Scientist: The surface our minibinder covers is the exposed edge of a strand, together with the loops beside it, on a PID domain-containing protein from Neognathae.

The target reads: IPERCQNMPSSLAHLTTFVLDRKEAMITVDDGIRKLKLLDAKGKVWTQDMILQVDDKAVSLVDLESKNELENFPLSTIQHCQAVMNACNYNSILALVCKEPTQNKPDLHLFQCDEIKIMKRKILLAGGAKQRKRLFTSD

The starting binder reads: NLSVEEKLRLIRRFFRLIGQKAKTGFQPEVLEAMLNEDFNREKIESGDAVPTFQPDGSLKVRFIVDGIAYTLAEPIEEVERQ

Backbone model:
């Protein structure tokens, strides 16, 4: 039942958030994956399990256990969404690049996501035509 | 419109509260660094530590250490008691 599958919560785990900064050679998602591997090797990756919810205004991340909202990424702030397979010790990583109006540099949010195709589809569908254009032109 | 000194006061109290609550989500050395006034002032002046008052009555602090962004929030009334 496709509609029921689309409405079910999709779980993921927040791994880390990097600032994208040309001066620090942190420019691409691949740069972020490289740094994630280094942090993971040092035991410095704090994961937090959460549920992704998408509506017509934002992507919301809710703590799986408490049900409290942990993050809210307005769709207008999402510049890029990418799936990365077989990254480090993580089977699949969802990368979201977001820039709030008050920020000078974008953030690269990295999540471990078991259902990465479903998750990426939810985000793209929520964005519509205007959001899809912006996601592809922000690079 | 907060001055650097007002931001420093808020952020210092914020991290004292974080430490009292034994909140984790980053390494203890990050917390210790943010309690150092010279380090904290440098972050505030560079824009790498930004406190924001939220409509729900919390103080949200976004800060950057070694290219990693952390975002935490605590009730402003508890922050001011520090």
């Amino acid at each position: 039942i496709p509609e029921r599958c689309q409405n079910m919560p999709s779980s993921l785990a927040h791994l880390t958030t990097f600032v994208l900064d040309r001066k620090e050679a942190m420019i691409t998602v691949d740069d972020g994956i490289r740094k994630l591997k280094l942090l993971d090797a040092k035991g410095k990756v704090w994961t937090q399990d959460m549920i992704l919810q998408v509506d017509d205004k934002a992507v919301s991340l809710v703590d799986l256990e408490s049900k409290n909202e942990l993050e809210n990424f307005p769709l207008s702030t999402i510049q890029h969404c990418q799936a990365v397979m077989n990254a480090c010790n993580y089977n699949s990583i969802l990368a979201l690049v977001c820039k709030e109006p008050t920020q000078n540099k974008p953030d690269l949010h990295l999540f471990q996501c078991d259902e990465i195709k479903i998750m990426k589809r939810k985000i793209l569908l929520a964005g519509g035509a205007k959001q899809r254009k912006r996601l592809f032109t922000s690079d | 419109n907060l001055s650097v000194e007002e931001k420093l006061r808020l952020i210092r109290r914020f991290f004292r509260l974080i430490g009292q609550k034994a909140k984790t989500g980053f390494q203890p050395e990050v917390l210790e660094a943010m309690l150092n006034e010279d380090f904290n002032r440098e972050k505030i002046e560079s824009g790498d530590a930004v406190p924001t008052f939220q409509p729900d009555g919390s103080l949200k602090v976004r800060f950057i250490v070694d290219g990693i962004a952390y975002t935490l929030a605590e009730p402003i009334e508890e922050v001011e008691r520090q």

How do they meet?

Colleague: The structures and binding effects all come from a model, with nothing measured. Binder G67 and A69 form backbone hydrogen bonds with target V19 and T17, while binder I64 and I68 lie against target V19 and F18. Binder T24 touches target W46, and salt bridges join binder E29 and R62 to target K44 and D107.

Scientist: The first step combines Q27->N and A69->Y. Q27, in the binder's second helix, grazes target G43 and K44, and A69, in its third strand, rests on target T17.

Colleague: The pair is predicted to bind far more weakly, and the model cannot place it reliably. Tyrosine may crowd the paired strands, but either change could be responsible. Both are dropped.

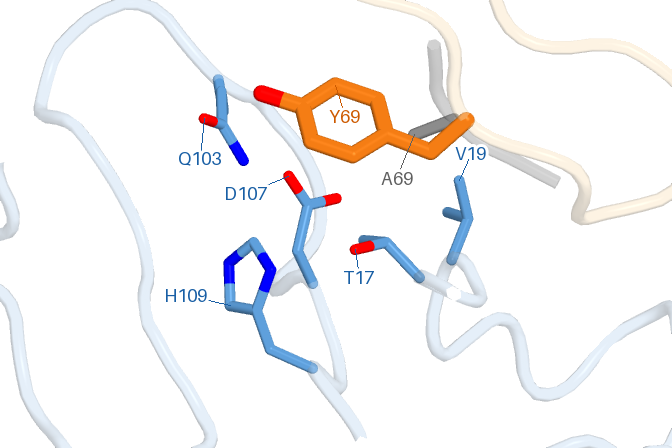
A69->Y laid onto the earlier pose near target T17, V19 and D107, with the old side chain gray, the new one orange and target residues blue. These views use one predicted model apiece and draw its polar contacts as dashes; the text counts only contacts that most of the models share.

Scientist: What about A69->L alone, at that same contact with target T17?

Colleague: Predicted affinity decreases. Leucine keeps the backbone bond and reaches target D107 as well as T17. A greasy side chain may sit poorly beside that charge, so alanine stays.

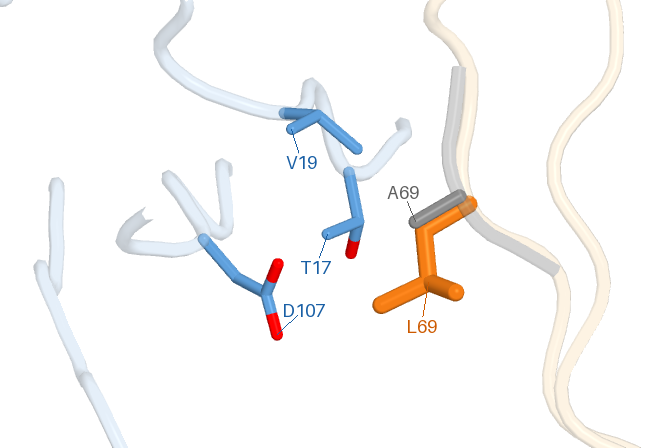
A69->L with target T17, V19 and D107.

Scientist: And I18->A, in the first helix, where isoleucine has no lasting contact with the target?

Colleague: It ranks about the same. Alanine makes no contact either, and the working design keeps isoleucine.

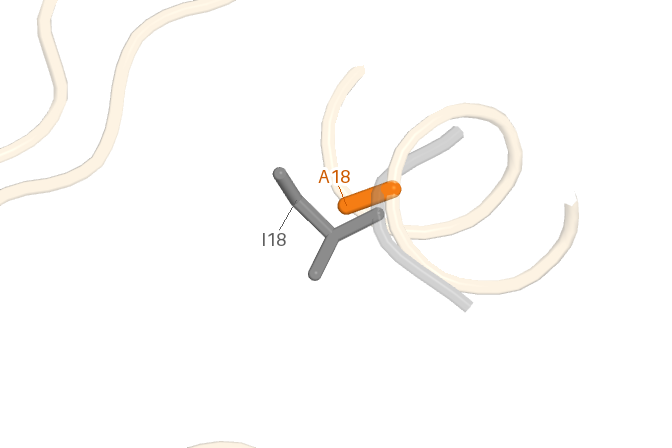
I18->A, with the old binder laid onto the new pose and no target residue close enough to draw.

Scientist: A69->G removes the methyl group that meets target T17.

Colleague: That is predicted to impair binding and is discarded. The backbone bond survives, but the side-chain contact goes. Glycine may also loosen the strand. With the leucine result, this suggests a spot sized for a methyl group.

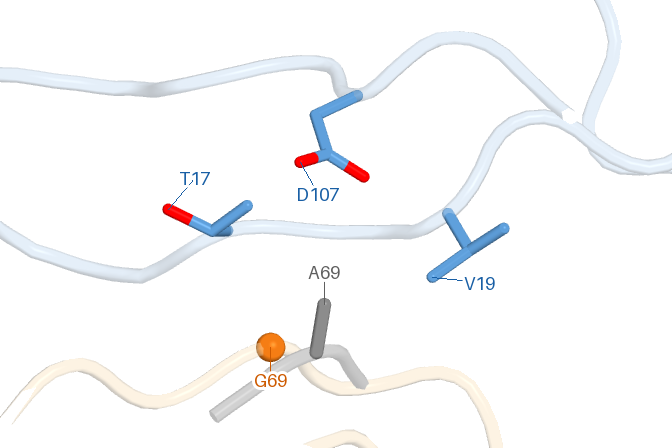
A69->G with target T17, V19 and D107.

Scientist: Next come L17->A in the first helix and P28->Q in the second. Neither old residue engages the target.

Colleague: Together they are expected to enhance affinity greatly, and they enter the working design. Neither new residue touches the target, yet binder F26 now lies against target K44 and V45, and binder K23 forms a salt bridge with target E65. Replacing proline or trimming leucine may let the helices settle differently, though their effects cannot be separated.

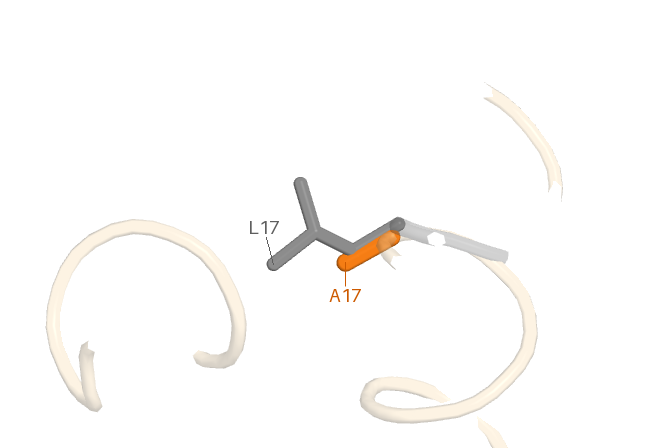
L17->A, with the old binder laid onto the new pose and no target residue within drawing range.

Scientist: Q54->N shortens a first-strand side chain, at a position that hydrogen-bonds to the backbone of target E69.

Colleague: Predicted affinity falls sharply, so glutamine stays. Asparagine still makes the bond, but binder F26 loses target V45 and W46. Perhaps reaching the same partner with a shorter arm pulls the binder out of position.

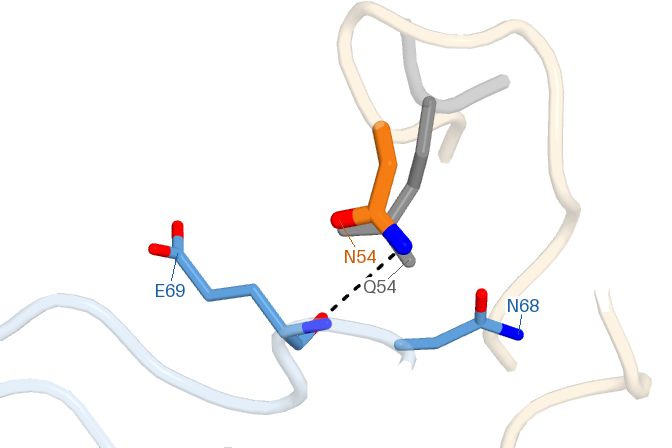
Q54->N with target N68 and E69.

Scientist: How about S58->I with R62->S, both in the second strand? S58 brushes target N68, and R62 pairs with target D107.

Colleague: The combination ranks worse and is set aside. Isoleucine gains a fuller contact with target N68, but serine cannot reach D107, and the bridge from binder K23 to target E65 also disappears. Losing two charge pairs is a plausible cause, though neither change is tested alone.

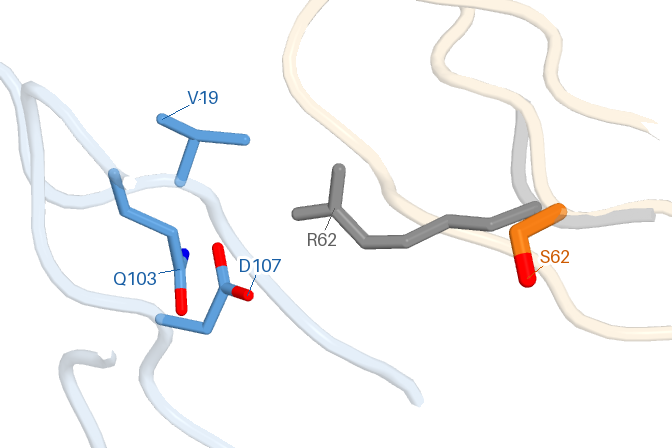
R62->S with target V19, Q103 and D107.

Scientist: Y70->L replaces a third-strand ring that leans on target W46.

Colleague: The variant is predicted to bind more weakly. Leucine still meets the tryptophan, but a broad aromatic face probably suits that flat ring better. Tyrosine remains.

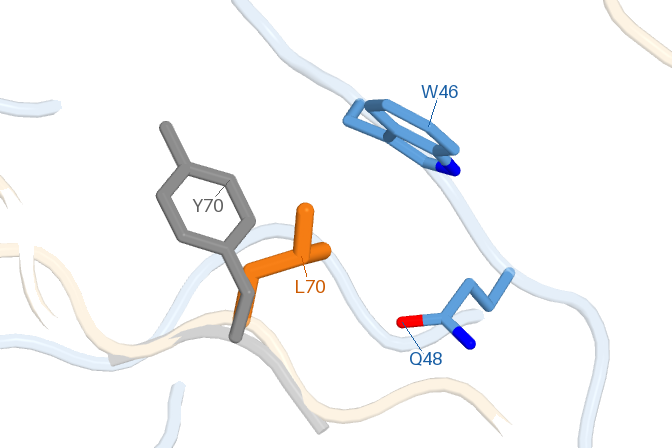
Y70->L with target W46 and Q48.

Scientist: What does G19->L do? That glycine is in the first helix and makes no stable target contact.

Colleague: It is predicted to improve binding and joins the working design. Leucine does not engage the target either, so contacts do not explain it. Leucine favors a helix much more than glycine does, which may steady the binder's fold.

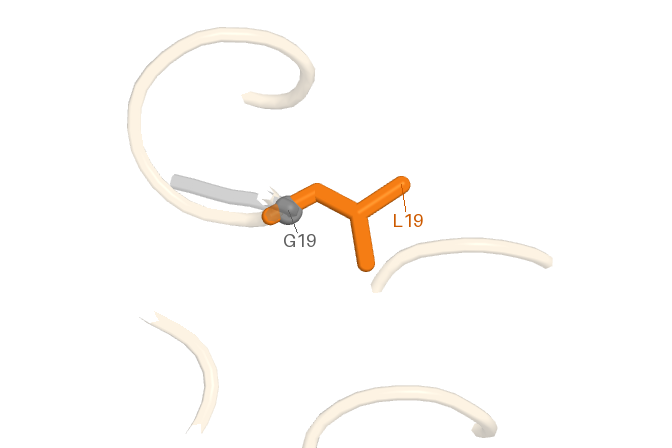
G19->L, with no target residue near enough to show.

Scientist: Then F26->L, in the second helix, where the ring spans target K44, V45 and W46.

Colleague: This is expected to reduce affinity and is not kept. Leucine touches the same residues, and binder E29 gains a salt bridge with target K44. I infer that the smaller side chain covers the patch less fully and the bridge does not compensate.

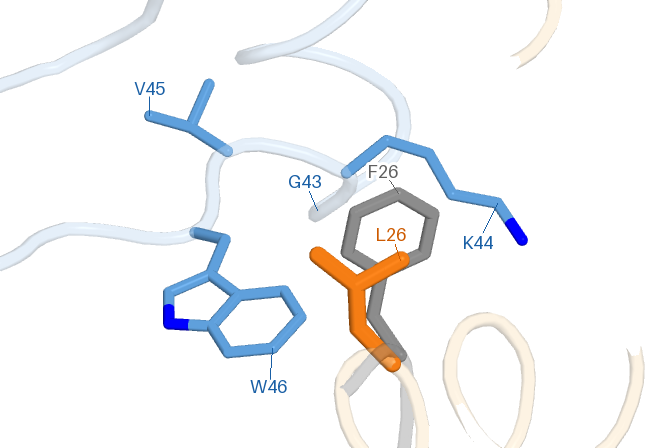
F26->L with target G43, K44, V45 and W46.

Scientist: Now take Q27->F with E74->Q. Q27 by now rests against target W46, while E74, in the third strand, has no regular partner on the target.

Colleague: The pair ranks far worse and is dropped. Phenylalanine still touches target W46, but binder V30 and L31 lose it, and binder Q54 loses its bond to target E69. New salt bridges to target K44 and E71 do not rescue it. The ring may displace its neighbors, although E74->Q could contribute.

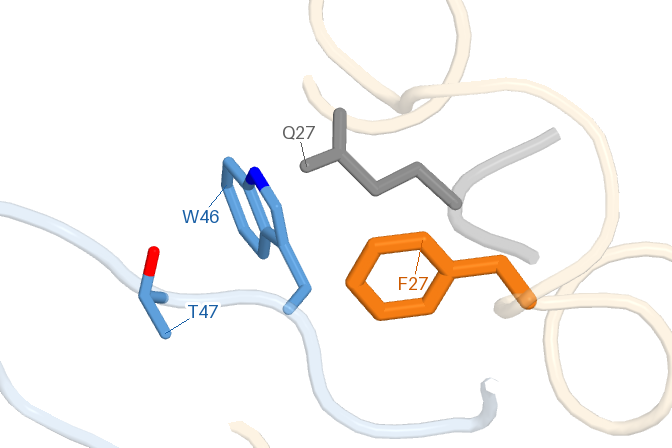
Q27->F with target W46 and T47.

Scientist: F26->N puts a polar group where the ring covers target K44, V45 and W46.

Colleague: Predicted affinity drops steeply, so phenylalanine stays. Asparagine trades those contacts for a hydrogen bond to the backbone of target G43, and binder K60 lets go of target L70. A polar bond seems a poor substitute for burying that surface.

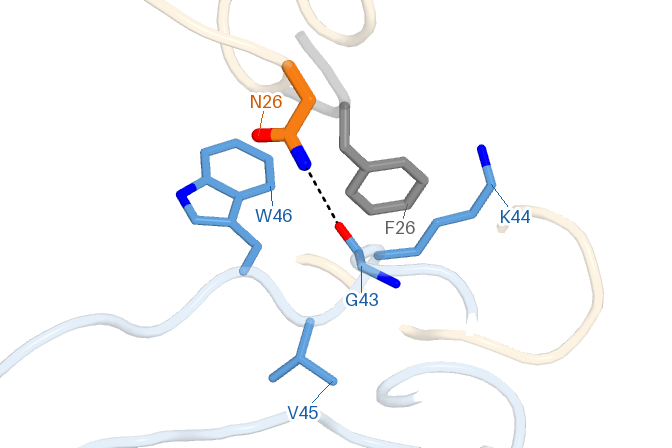
F26->N with target G43, K44, V45 and W46.

Scientist: What of K60->Y with L72->G? K60, in the second strand, lies along target L70 and bonds to its backbone. L72, in the third, touches target W46.

Colleague: They are predicted to impair binding severely, and neither is adopted. Tyrosine contacts and hydrogen-bonds to target E71 instead, while glycine leaves W46 and only skims target L70 and E71. Binder Q54 also loses its bond to target E69. Either change could unseat this side of the interface.

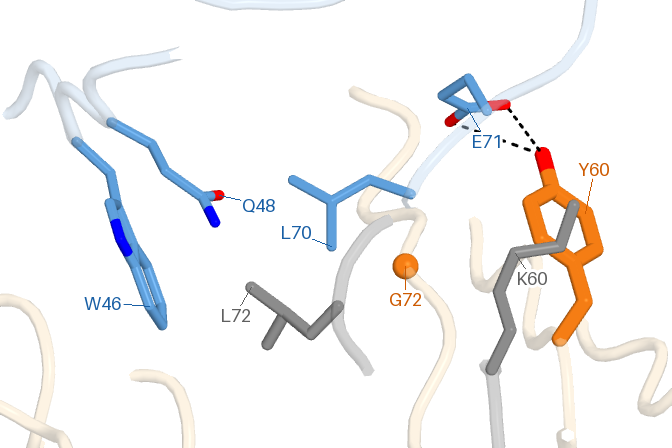
K60->Y and L72->G with target W46, Q48, L70 and E71.

Scientist: And F26->A, leaving a methyl group in place of the ring on target K44, V45 and W46?

Colleague: It is predicted to bind much more weakly and is discarded. Alanine merely grazes target G43. Leucine keeps the patch covered and costs less than alanine or asparagine, so hydrophobic bulk appears to matter here.

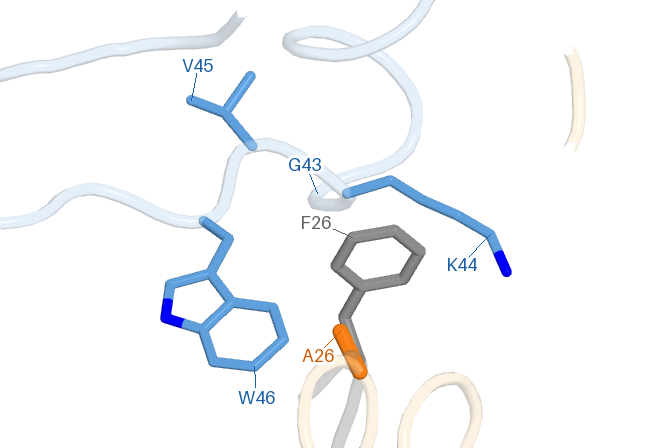
F26->A with target G43, K44, V45 and W46.

Scientist: K23->E comes with A69->V. K23, in a binder loop, pairs with target E65, and A69 sits against target T17.

Colleague: Predicted affinity decreases, and the working design keeps both originals. Glutamate loses the bridge and may be repelled by target E65. Valine preserves the contacts with T17, while binder T71 stops resting on target E71. The charge reversal is a likely cost, but valine may share the blame.

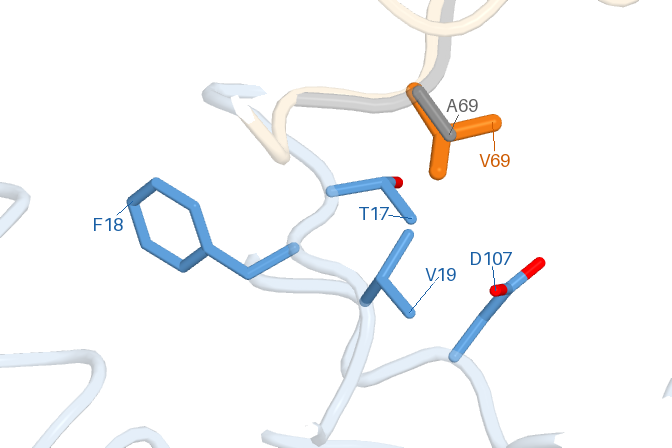
A69->V with target T17, F18, V19 and D107.

Scientist: How do L31->A and I64->L fare? L31, in the second helix, touches target W46, and I64, in the second strand, touches target V19.

Colleague: They rank worse and are left out. Leucine maintains the contact with V19, but alanine falls short of W46. Uncovering the tryptophan could explain it, as could leucine's weaker preference for strands.

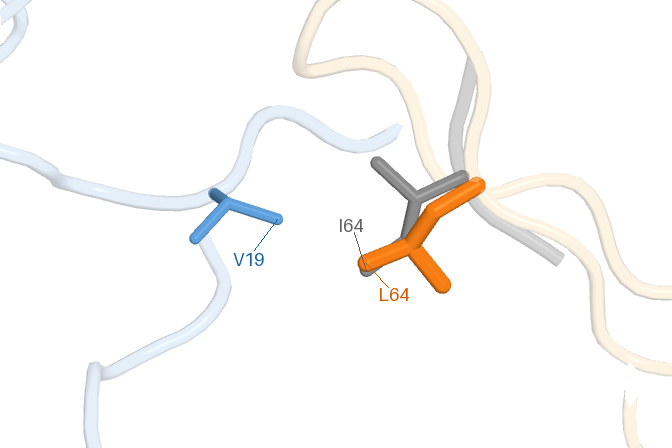
I64->L beside target V19.

Scientist: I18->V trims a first-helix residue that now reaches target W46.

Colleague: Predicted affinity is essentially unchanged. Valine also reaches the tryptophan, so the extra carbon seems dispensable. The working design retains isoleucine.

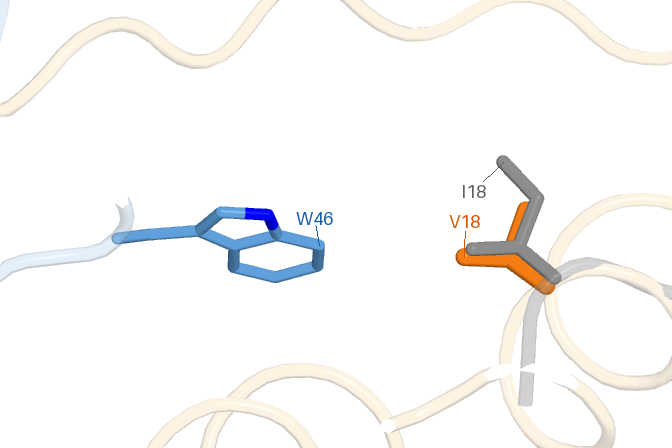
I18->V beside target W46.

Scientist: Consider L72->G with E80->L. L72 lies against target W46, and E80, in the fourth helix, does not engage the target.

Colleague: This is expected to reduce affinity substantially, so both are dropped. Neither new residue holds the target. Binder F26 loses target W46, and binder K60 swaps target L70 for a salt bridge with E71. Both steps containing L72->G fare badly, which points to the leucine without isolating it.

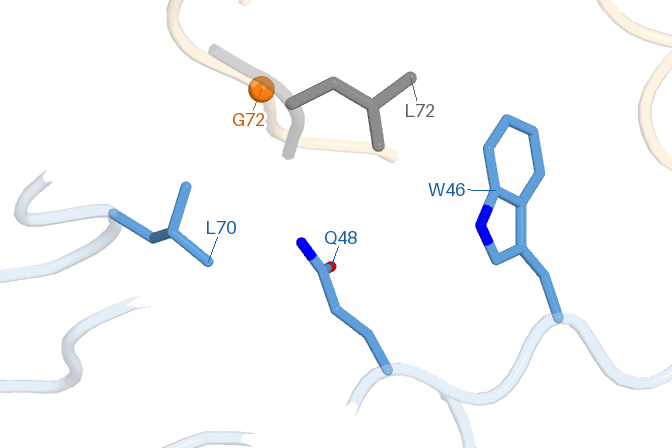
L72->G with target W46, Q48 and L70.

Scientist: And Q27->W with L31->V? Both old residues flank target W46 from the second helix.

Colleague: The variant ranks far worse and is not carried forward. Neither replacement keeps a hold on the target. Binder V30 also loses target W46, F26 loses target V45, and Q54 loses its bond to target E69. Enlarging one side chain while shrinking the other may spoil the helix's fit.

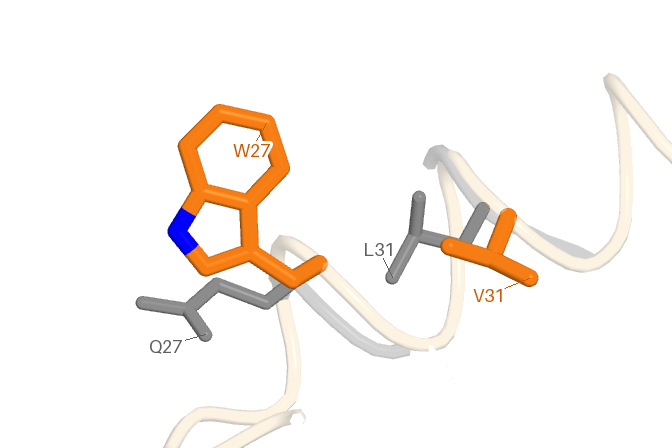
Q27->W and L31->V, with the old binder laid onto the new pose and no target residue close enough to draw.

Scientist: Which design comes out best overall?

Colleague: The one carrying L17->A, G19->L and P28->Q. It is predicted to bind far more tightly than the start, with a confidently modelled interface, although none of those residues contacts the target directly.

Its sequence is: NLSVEEKLRLIRRFFRAILQKAKTGFQQEVLEAMLNEDFNREKIESGDAVPTFQPDGSLKVRFIVDGIAYTLAEPIEEVERQ

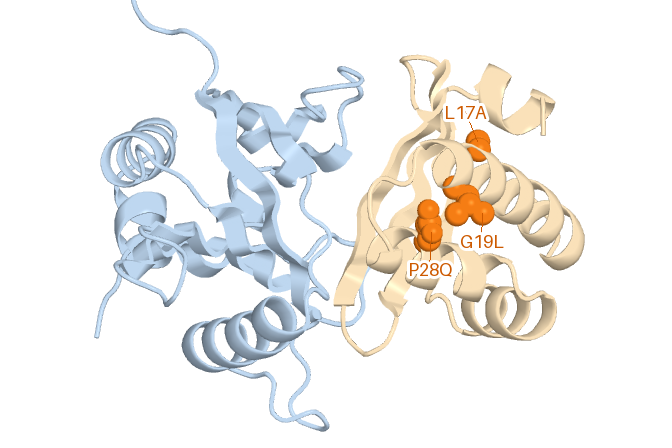
The whole final complex, with the target pale blue, the binder pale orange and side chains that differ from the start as orange spheres.

Scientist: So what does this target want from a binder?

Colleague: The predictions favor surrounding target W46 with binder I18, F26, Q27, V30, L31, Y70 and L72. Aromatic rings do best at 26 and 70, while 18 tolerates valine. At the edge of the target's strand, they favor backbone pairing through binder G67 and A69, with alanine's small side chain at 69 and hydrophobic I64 and I68 alongside.

Around these, they favor glutamine's reach at binder position 54 and, less certainly, K60 against target L70 and positive charges at 23 and 62 facing target E65 and D107. Helix-friendly residues behind the interface also appear to help. They argue against shrinking F26, shortening Q54, and putting glycine or leucine at 69. Paired changes also warn against glycine at 72, large rings at 27 and smaller residues at 31. A new hydrogen bond or salt bridge does not appear to repay a looser fit around the tryptophan.